# Swapping side chains on a nanobody against a sulphohydrolase domain

The surface this nanobody covers has two main parts: a helix that mixes charged and hydrophobic side chains, and a short strand running into a polar loop. Both belong to an N-sulphoglucosamine sulphohydrolase C-terminal domain-containing protein from Protostomia.

The target, possibly one domain of that protein: MGYSMVSRDYRYTEWIGFDTTNFRRNWTNVYARELYNLNSDPREDSNVANSPKYKDLVIALSSRLRELVEN

The starting nanobody: EVQLQASGGGFVQPGGSLRLSCAASGSSISNYEIGWFRQAPGKEREFVSAIASGNSDTSYYADSVKGRFTISRDNSKNTVYLQMNSLRAEDTATYYCAPLGTLAGGKNYDYWGQGTQVTVSS

Modelled complex:
Amino acid sequence: MGYSMVSRDYRYTEWIGFDTTNFRRNWTNVYARELYNLNSDPREDSNVANSPKYKDLVIALSSRLRELVEN
Amino acid sequence: EVQLQASGGGFVQPGGSLRLSCAASGSSISNYEIGWFRQAPGKEREFVSAIASGNSDTSYYADSVKGRFTISRDNSKNTVYLQMNSLRAEDTATYYCAPLGTLAGGKNYDYWGQGTQVTVSS
């Protein structure tokens, strides 16, 4: 399952597993993260989610995404 | 809709301190994860710090500012603060505060507004 969040500067996506026993999202099972800088990369050609430069931003975006999806 | 205004910038010598304010109107600041970003001339905006919404009081920091900057929130004043200590020349930038975005397909209220200038003279 993929969930996305957008701002003027970024698009962030988290791909997660699903708990079929309890029928709920499993945020501990992340298959992939995508982060695009929409100002410098408007074509979204470069996924920067694993770049050290963006490490702390990804952590903050992931926290907000999970809150928005679950609440 | 929330509107955010950054203030508190100024001129400071290396090693000095400043406190920036991000005042909210139109909505409670506790409903949002608020981020600080900065942009020096000729460079892209970069992440500095964020504080989680009122459901989580967790704070995040870029490596370049950890141990020197502290983000906090005062709900009674509807304001997020960035306390900047041990300032260096490389901290010179325009500082902006903004909410960290919305679910895809929602209304995007990512207003960067006018920033506040921080200048650390060497």
């Amino acid at each position: 399952m993929g969930y996305s969040m957008v701002s003027r500067d970024y698009r962030y996506t988290e791909w997660i597993g699903f708990d079929t026993t309890n029928f709920r999202r499993n945020w501990t099972n992340v298959y992939a993260r995508e982060l695009y800088n929409l100002n410098s990369d408007p074509r979204e050609d470069s996924n920067v989610a694993n770049s050290p430069k963006y490490k702390d931003l990804v952590i903050a975006l992931s926290s907000r995404l999970r809150e928005l999806v679950e609440n | 809709e929330v509107q955010l205004q950054a203030s508190g910038g100024g001129f400071v010598q290396p090693g000095g301190s400043l406190r920036l304010s991000c005042a909210a109107s139109g909505s409670s600041i506790s409903n949002y994860e608020i981020g600080w970003f900065r942009q020096a001339p000729g460079k892209e905006r970069e992440f500095v710090s964020a504080i989680a919404s009122g459901n989580s009081d967790t704070s995040y920091y870029a490596d370049s500012v950890k141990g020197r900057f502290t983000i906090s929130r005062d709900n009674s004043k509807n304001t997020v603060y960035l306390q900047m200590n041990s300032l260096r020349a490389e901290d010179t930038a325009t500082y902006y505060c903004a909410p960290l975005g919305t679910l895809a397909g929602g209304k995007n209220y990512d207003y960067w507004g006018q920033g506040t200038q921080v200048t650390v003279s060497s």

All structures and outcomes here come from computation, not measurement. Residues are numbered sequentially along each chain, without an antibody scheme.

At the start, the binder's framework residues Phe47 and Tyr60 lie against the target helix, while its CDR3 loop pairs with the strand. Each mutant is compared with the reference, the best design so far.

## Tyr32Trp, Glu33Ile and Thr102Leu

In CDR1, Tyr32 grazes target Arg64, while Glu33 rests against that arginine and hydrogen-bonds to its backbone. In CDR3, Thr102 pairs backbone to backbone with target Val6. They become tryptophan, isoleucine and leucine, respectively.

The mutant scores below the reference. Its position on the target is uncertain, and no single swap can be blamed.

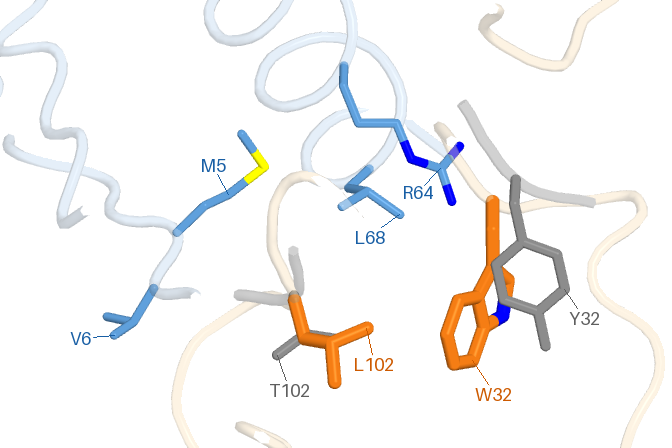
Thr102Leu and Tyr32Trp, with old side chains gray, new ones orange, and target Met5, Val6, Arg64 and Leu68 blue. The close-ups each come from a single predicted structure, whose polar contacts are dashed; the text follows the consensus of the predictions, so the two can differ.

## Asp110Gly

This swap removes a CDR3 side chain that just brushes target Arg8.

The result scores below the reference and has no reliable bound model. Glycine may loosen the loop, or give up a useful negative charge near the arginine.

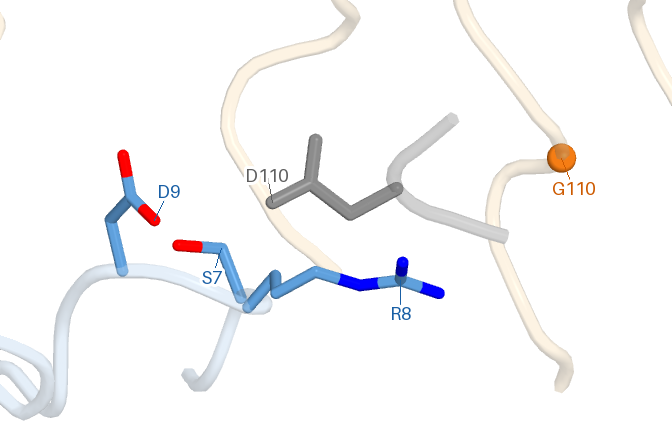
Asp110Gly laid onto the reference pose, beside target Ser7, Arg8 and Asp9.

## Ala50Val, Gly101Thr and Ala104Met

Three small binder residues grow. Ala50 in CDR2 skims target Ala60, Gly101 in CDR3 lightly touches both strand and helix, and Ala104 sits against target Ser4, sharing a backbone hydrogen bond.

Together the swaps score below the reference. The complex cannot be modelled with confidence, so crowding is only a guess.

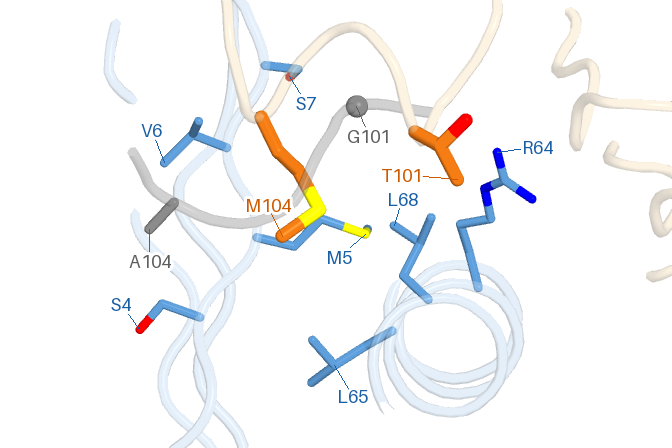
Ala104Met and Gly101Thr laid onto the reference pose, near target Ser4 to Ser7, Arg64 and Leu68.

## Asn55Asp

Asn55 in CDR2, which has no lasting contact with the target, trades its amide for an acid.

The mutant scores about level with the reference and is not kept. Aspartate finds no partner either, which may be why the charge matters little.

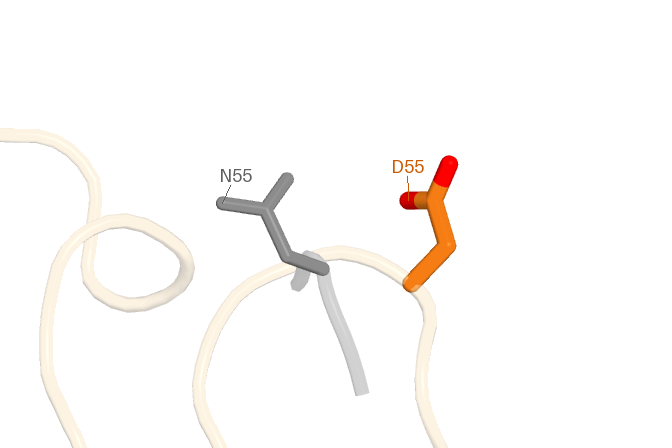
Asn55Asp with the old binder laid onto the new pose, and no target residue close enough to draw.

## Glu33Met

Methionine replaces the CDR1 glutamate that leans on target Arg64 and hydrogen-bonds to its backbone.

This scores above the reference and is carried forward. The hydrogen bond is gone, but Met33 nestles against target Ala60 and Arg64. Arginine has a hydrocarbon stalk beneath its charged tip, and a flexible, neutral side chain probably suits that surface better than a carboxylate, which is costly to pull out of water.

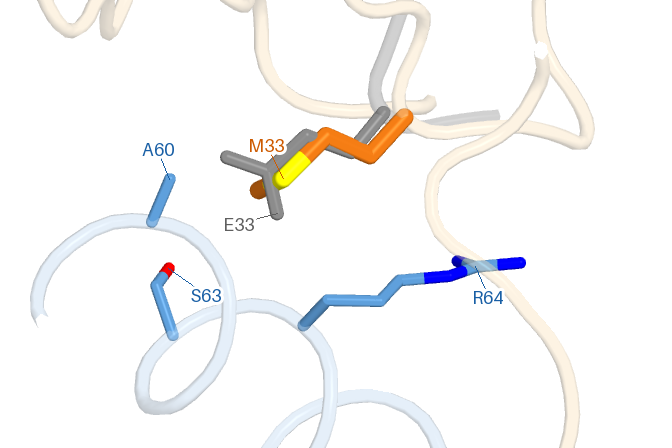
Glu33Met beside target Ala60, Ser63 and Arg64.

## Ser53Glu

Ser53 in CDR2 hydrogen-bonds to Glu67 on the target helix. Here it becomes a glutamate itself.

The mutant scores far below the reference. No dependable pose emerges, but replacing a hydrogen-bond donor with an acid next to another acid likely causes repulsion.

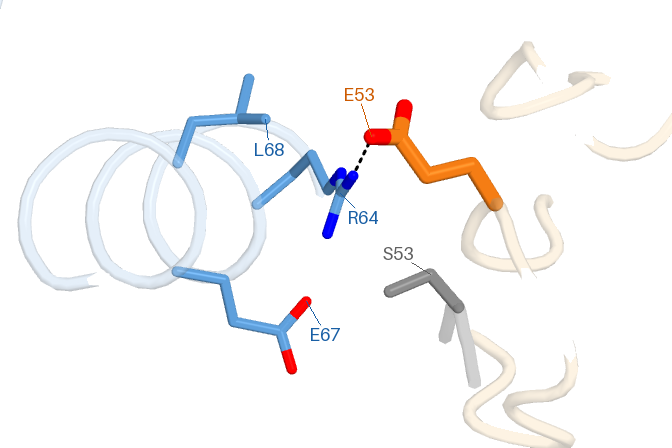
Ser53Glu near target Arg64, Glu67 and Leu68.

## Asn31Tyr, Tyr32Glu and Thr102Trp

In the current reference, binder Asn31 and Tyr32 only graze target Arg64, and Thr102 holds target Val6 through the backbone. Tyrosine, glutamate and tryptophan take their places.

The trio scores above the reference, and all three swaps stay. Tyr31 makes a backbone hydrogen bond to target Arg64, and Glu32 forms a salt bridge with it. Trp102 keeps the strand pairing while laying its ring on target Val6 and Ser7. Elsewhere, binder Asp110 gains a salt bridge to target Arg8, and binder Trp112 leaves target Asp9. Charge pairing and broader packing may both help, though their shares cannot be separated.

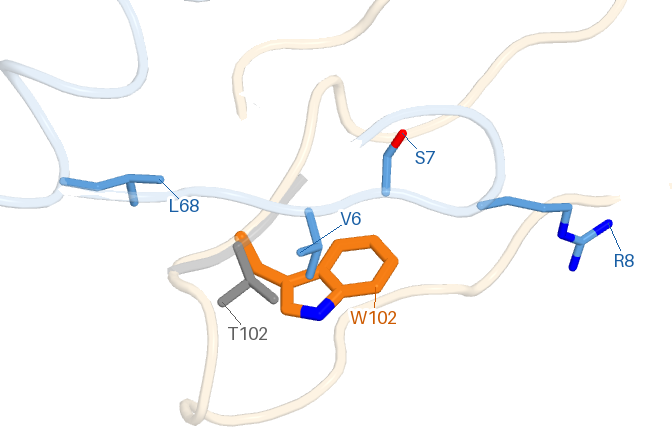
Thr102Trp among target Val6, Ser7, Arg8 and Leu68.

## Met33Gln, Gly101Met and Ala104Trp

Binder Met33, against target Ala60 and Arg64, turns polar. Bulk is added at Gly101, between the target's strand and helix, and at Ala104, paired with target Ser4.

This combination scores far below the reference, without a trustworthy placement. CDR3 may lack room, although the glutamine could also contribute.

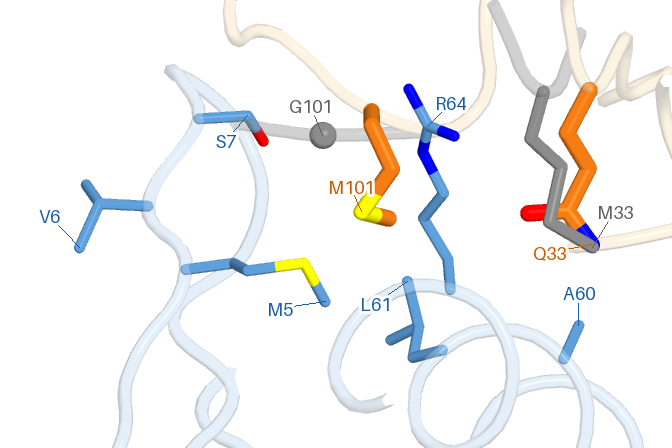
Gly101Met and Met33Gln near target Met5 to Ser7, Ala60, Leu61 and Arg64.

## Ser28Thr

The swap adds a methyl group to a CDR1 residue with no steady hold on the target.

It scores above the reference and is retained. Thr28 makes no lasting contact either, and binder Met33 loses touch with target Ala60. The contacts do not explain the gain.

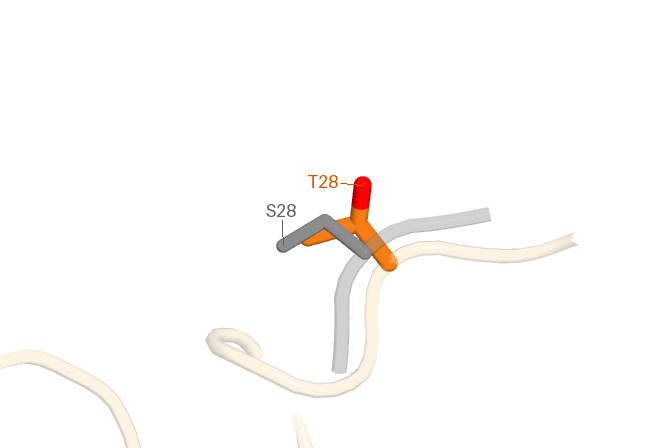
Ser28Thr, with no target residue near enough to show.

## Tyr31Asp

Aspartate replaces binder Tyr31, whose link to target Arg64 is a backbone hydrogen bond.

The mutant scores far below the reference. That bond survives, but binder Trp102 loses its packing against target Val6 and Ser7, as does binder Asp110 against target Arg8. Binder Met33 and Trp112 regain target Ala60 and Asp9, respectively. Position 31 may therefore influence how the whole nanobody sits.

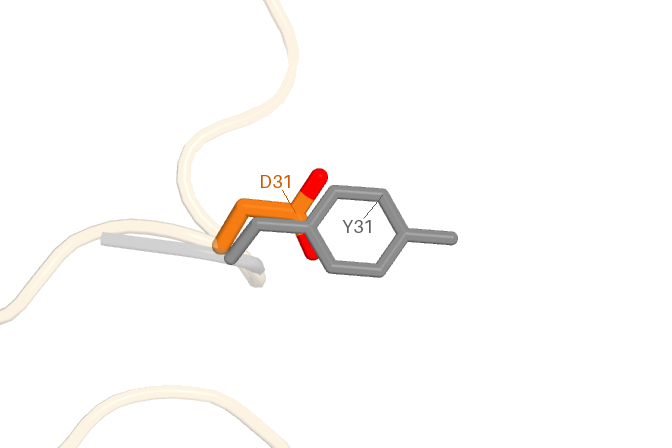
Tyr31Asp, with no target residue within drawing range.

## Ser53Glu on the current reference

Binder Ser53, still hydrogen-bonded to target Glu67, again becomes glutamate.

The swap scores far below the reference. This time the model shows Glu53 close to the like-charged Glu67, supporting repulsion as the cause. Binder Met33 recovers its contact with target Ala60, evidently without compensating.

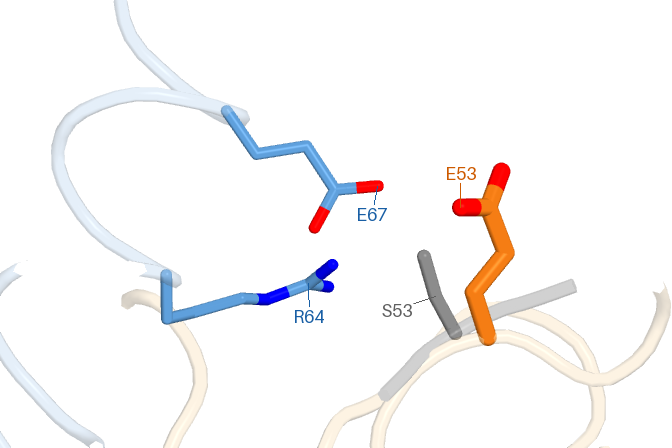
Ser53Glu beside target Arg64 and Glu67.

## Met33Glu

Binder Met33, now resting on target Arg64 alone, reverts to glutamate.

The reversion scores far below the reference and leaves the binding geometry unresolved. An acid probably fits poorly against the arginine's stalk, and may now also repel the binder's own Glu32.

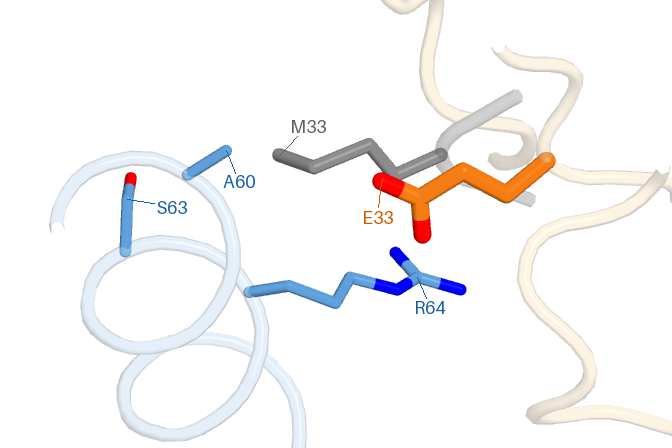
Met33Glu near target Ala60, Ser63 and Arg64.

## Ala50Ser, Ser53Asp and Gly101Arg

Serine replaces binder Ala50, which skims target Ala60. Aspartate replaces Ser53, the partner of target Glu67, and arginine replaces Gly101, which brushes target Arg64 among others.

These swaps score far below the reference, with no clear bound arrangement. Both new charges could face like charges on the target, but neither is tested alone.

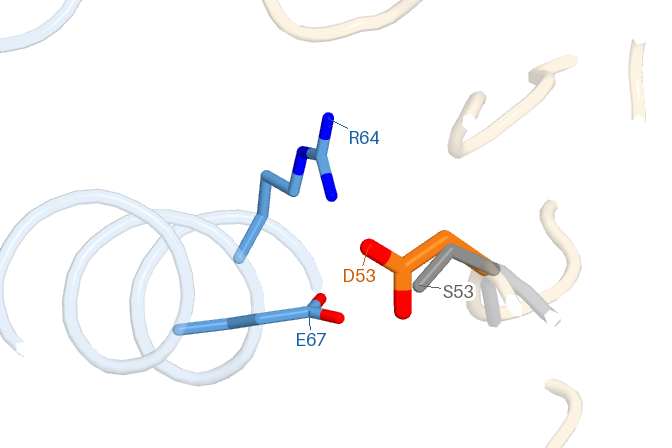
Ser53Asp laid onto the reference pose, beside target Arg64 and Glu67.

## Met33Leu, Gly101Tyr and Asp110Glu

Binder Met33, on target Arg64, becomes branched, and Gly101, between strand and helix, gains a ring. Asp110, which lies against target Arg8 and forms a salt bridge with it, lengthens by one carbon.

The mutant scores far below the reference and cannot be placed reliably. Tyrosine is the most drastic change and a plausible culprit, though the subtler swaps may matter too.

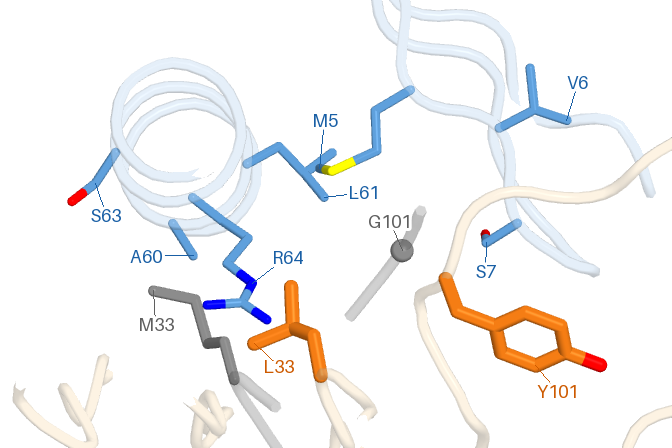
Gly101Tyr and Met33Leu near target Met5 to Ser7, Ala60 and Arg64.

## Asn55Ser

Binder Asn55, still without a steady partner on the target, shrinks to serine.

This one scores below the reference. Ser55 also stays unengaged, while binder Met33 regains target Ala60 and framework Arg45 comes close to target Arg8. Those positive charges may repel, but their connection to the swap is unclear.

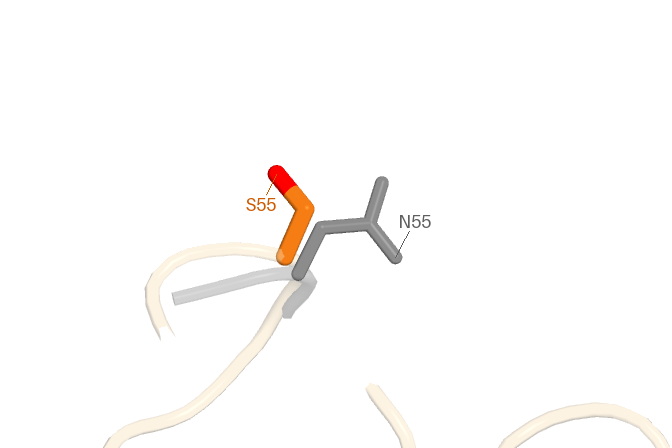
Asn55Ser, with no target residue close enough to appear.

## Ala104Tyr

Tyrosine replaces the CDR3 alanine that sits against target Ser4 and pairs with its backbone.

The result scores far below the reference. Tyr104 hardly reaches Ser4, and the backbone hydrogen bond is lost. The ring probably pushes the loop off the strand.

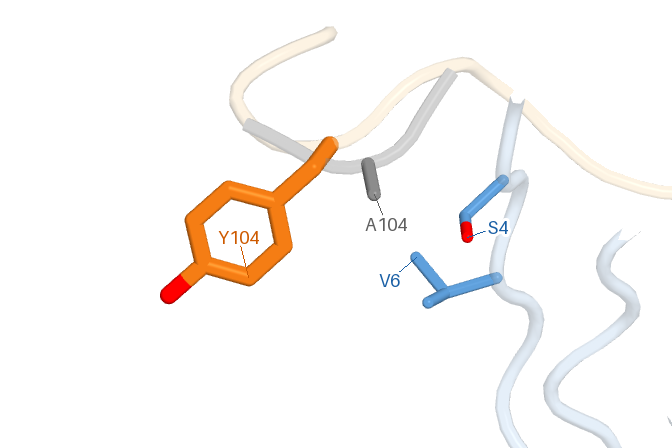
Ala104Tyr beside target Ser4 and Val6.

## What this target wants from a binder

The best design carries Ser28Thr, Asn31Tyr, Tyr32Glu, Glu33Met and Thr102Trp. It scores far above the start, and its interface is predicted with moderate confidence.

Its sequence: EVQLQASGGGFVQPGGSLRLSCAASGSTISYEMIGWFRQAPGKEREFVSAIASGNSDTSYYADSVKGRFTISRDNSKNTVYLQMNSLRAEDTATYYCAPLGWLAGGKNYDYWGQGTQVTVSS

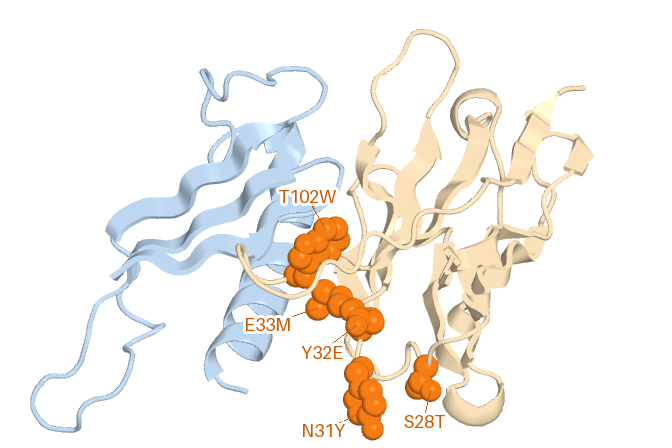
The final complex, with the target pale blue, the binder pale orange and the changed side chains as orange spheres.

On the helix, the predictions favor surrounding target Arg64 with binder Tyr31, an acid at 32 and methionine at 33. Single swaps support Tyr31 and Met33, whereas Glu32 is only tested in company. Target Glu67 suits a small hydrogen-bond donor such as binder Ser53. The binder's Phe47, Tyr60, Leu100 and Leu103, never varied, supply hydrophobic cover along the helix.

On the strand and loop, the models favor backbone pairing from binder positions 102 and 104 to target Val6 and Ser4, with room for tryptophan at 102 but a small residue at 104. Binder Asp110 and Arg45 complement the charges of target Arg8 and Asp9. Away from the contacts, binder Thr28 is preferred for reasons unknown.

The predictions argue against acids at binder positions 31, 33 and 53, bulk at 104, glycine at 110 and serine at 55. Gly101 is probably best kept too: every mutant that enlarges it scores below its reference, although each carries other swaps as well.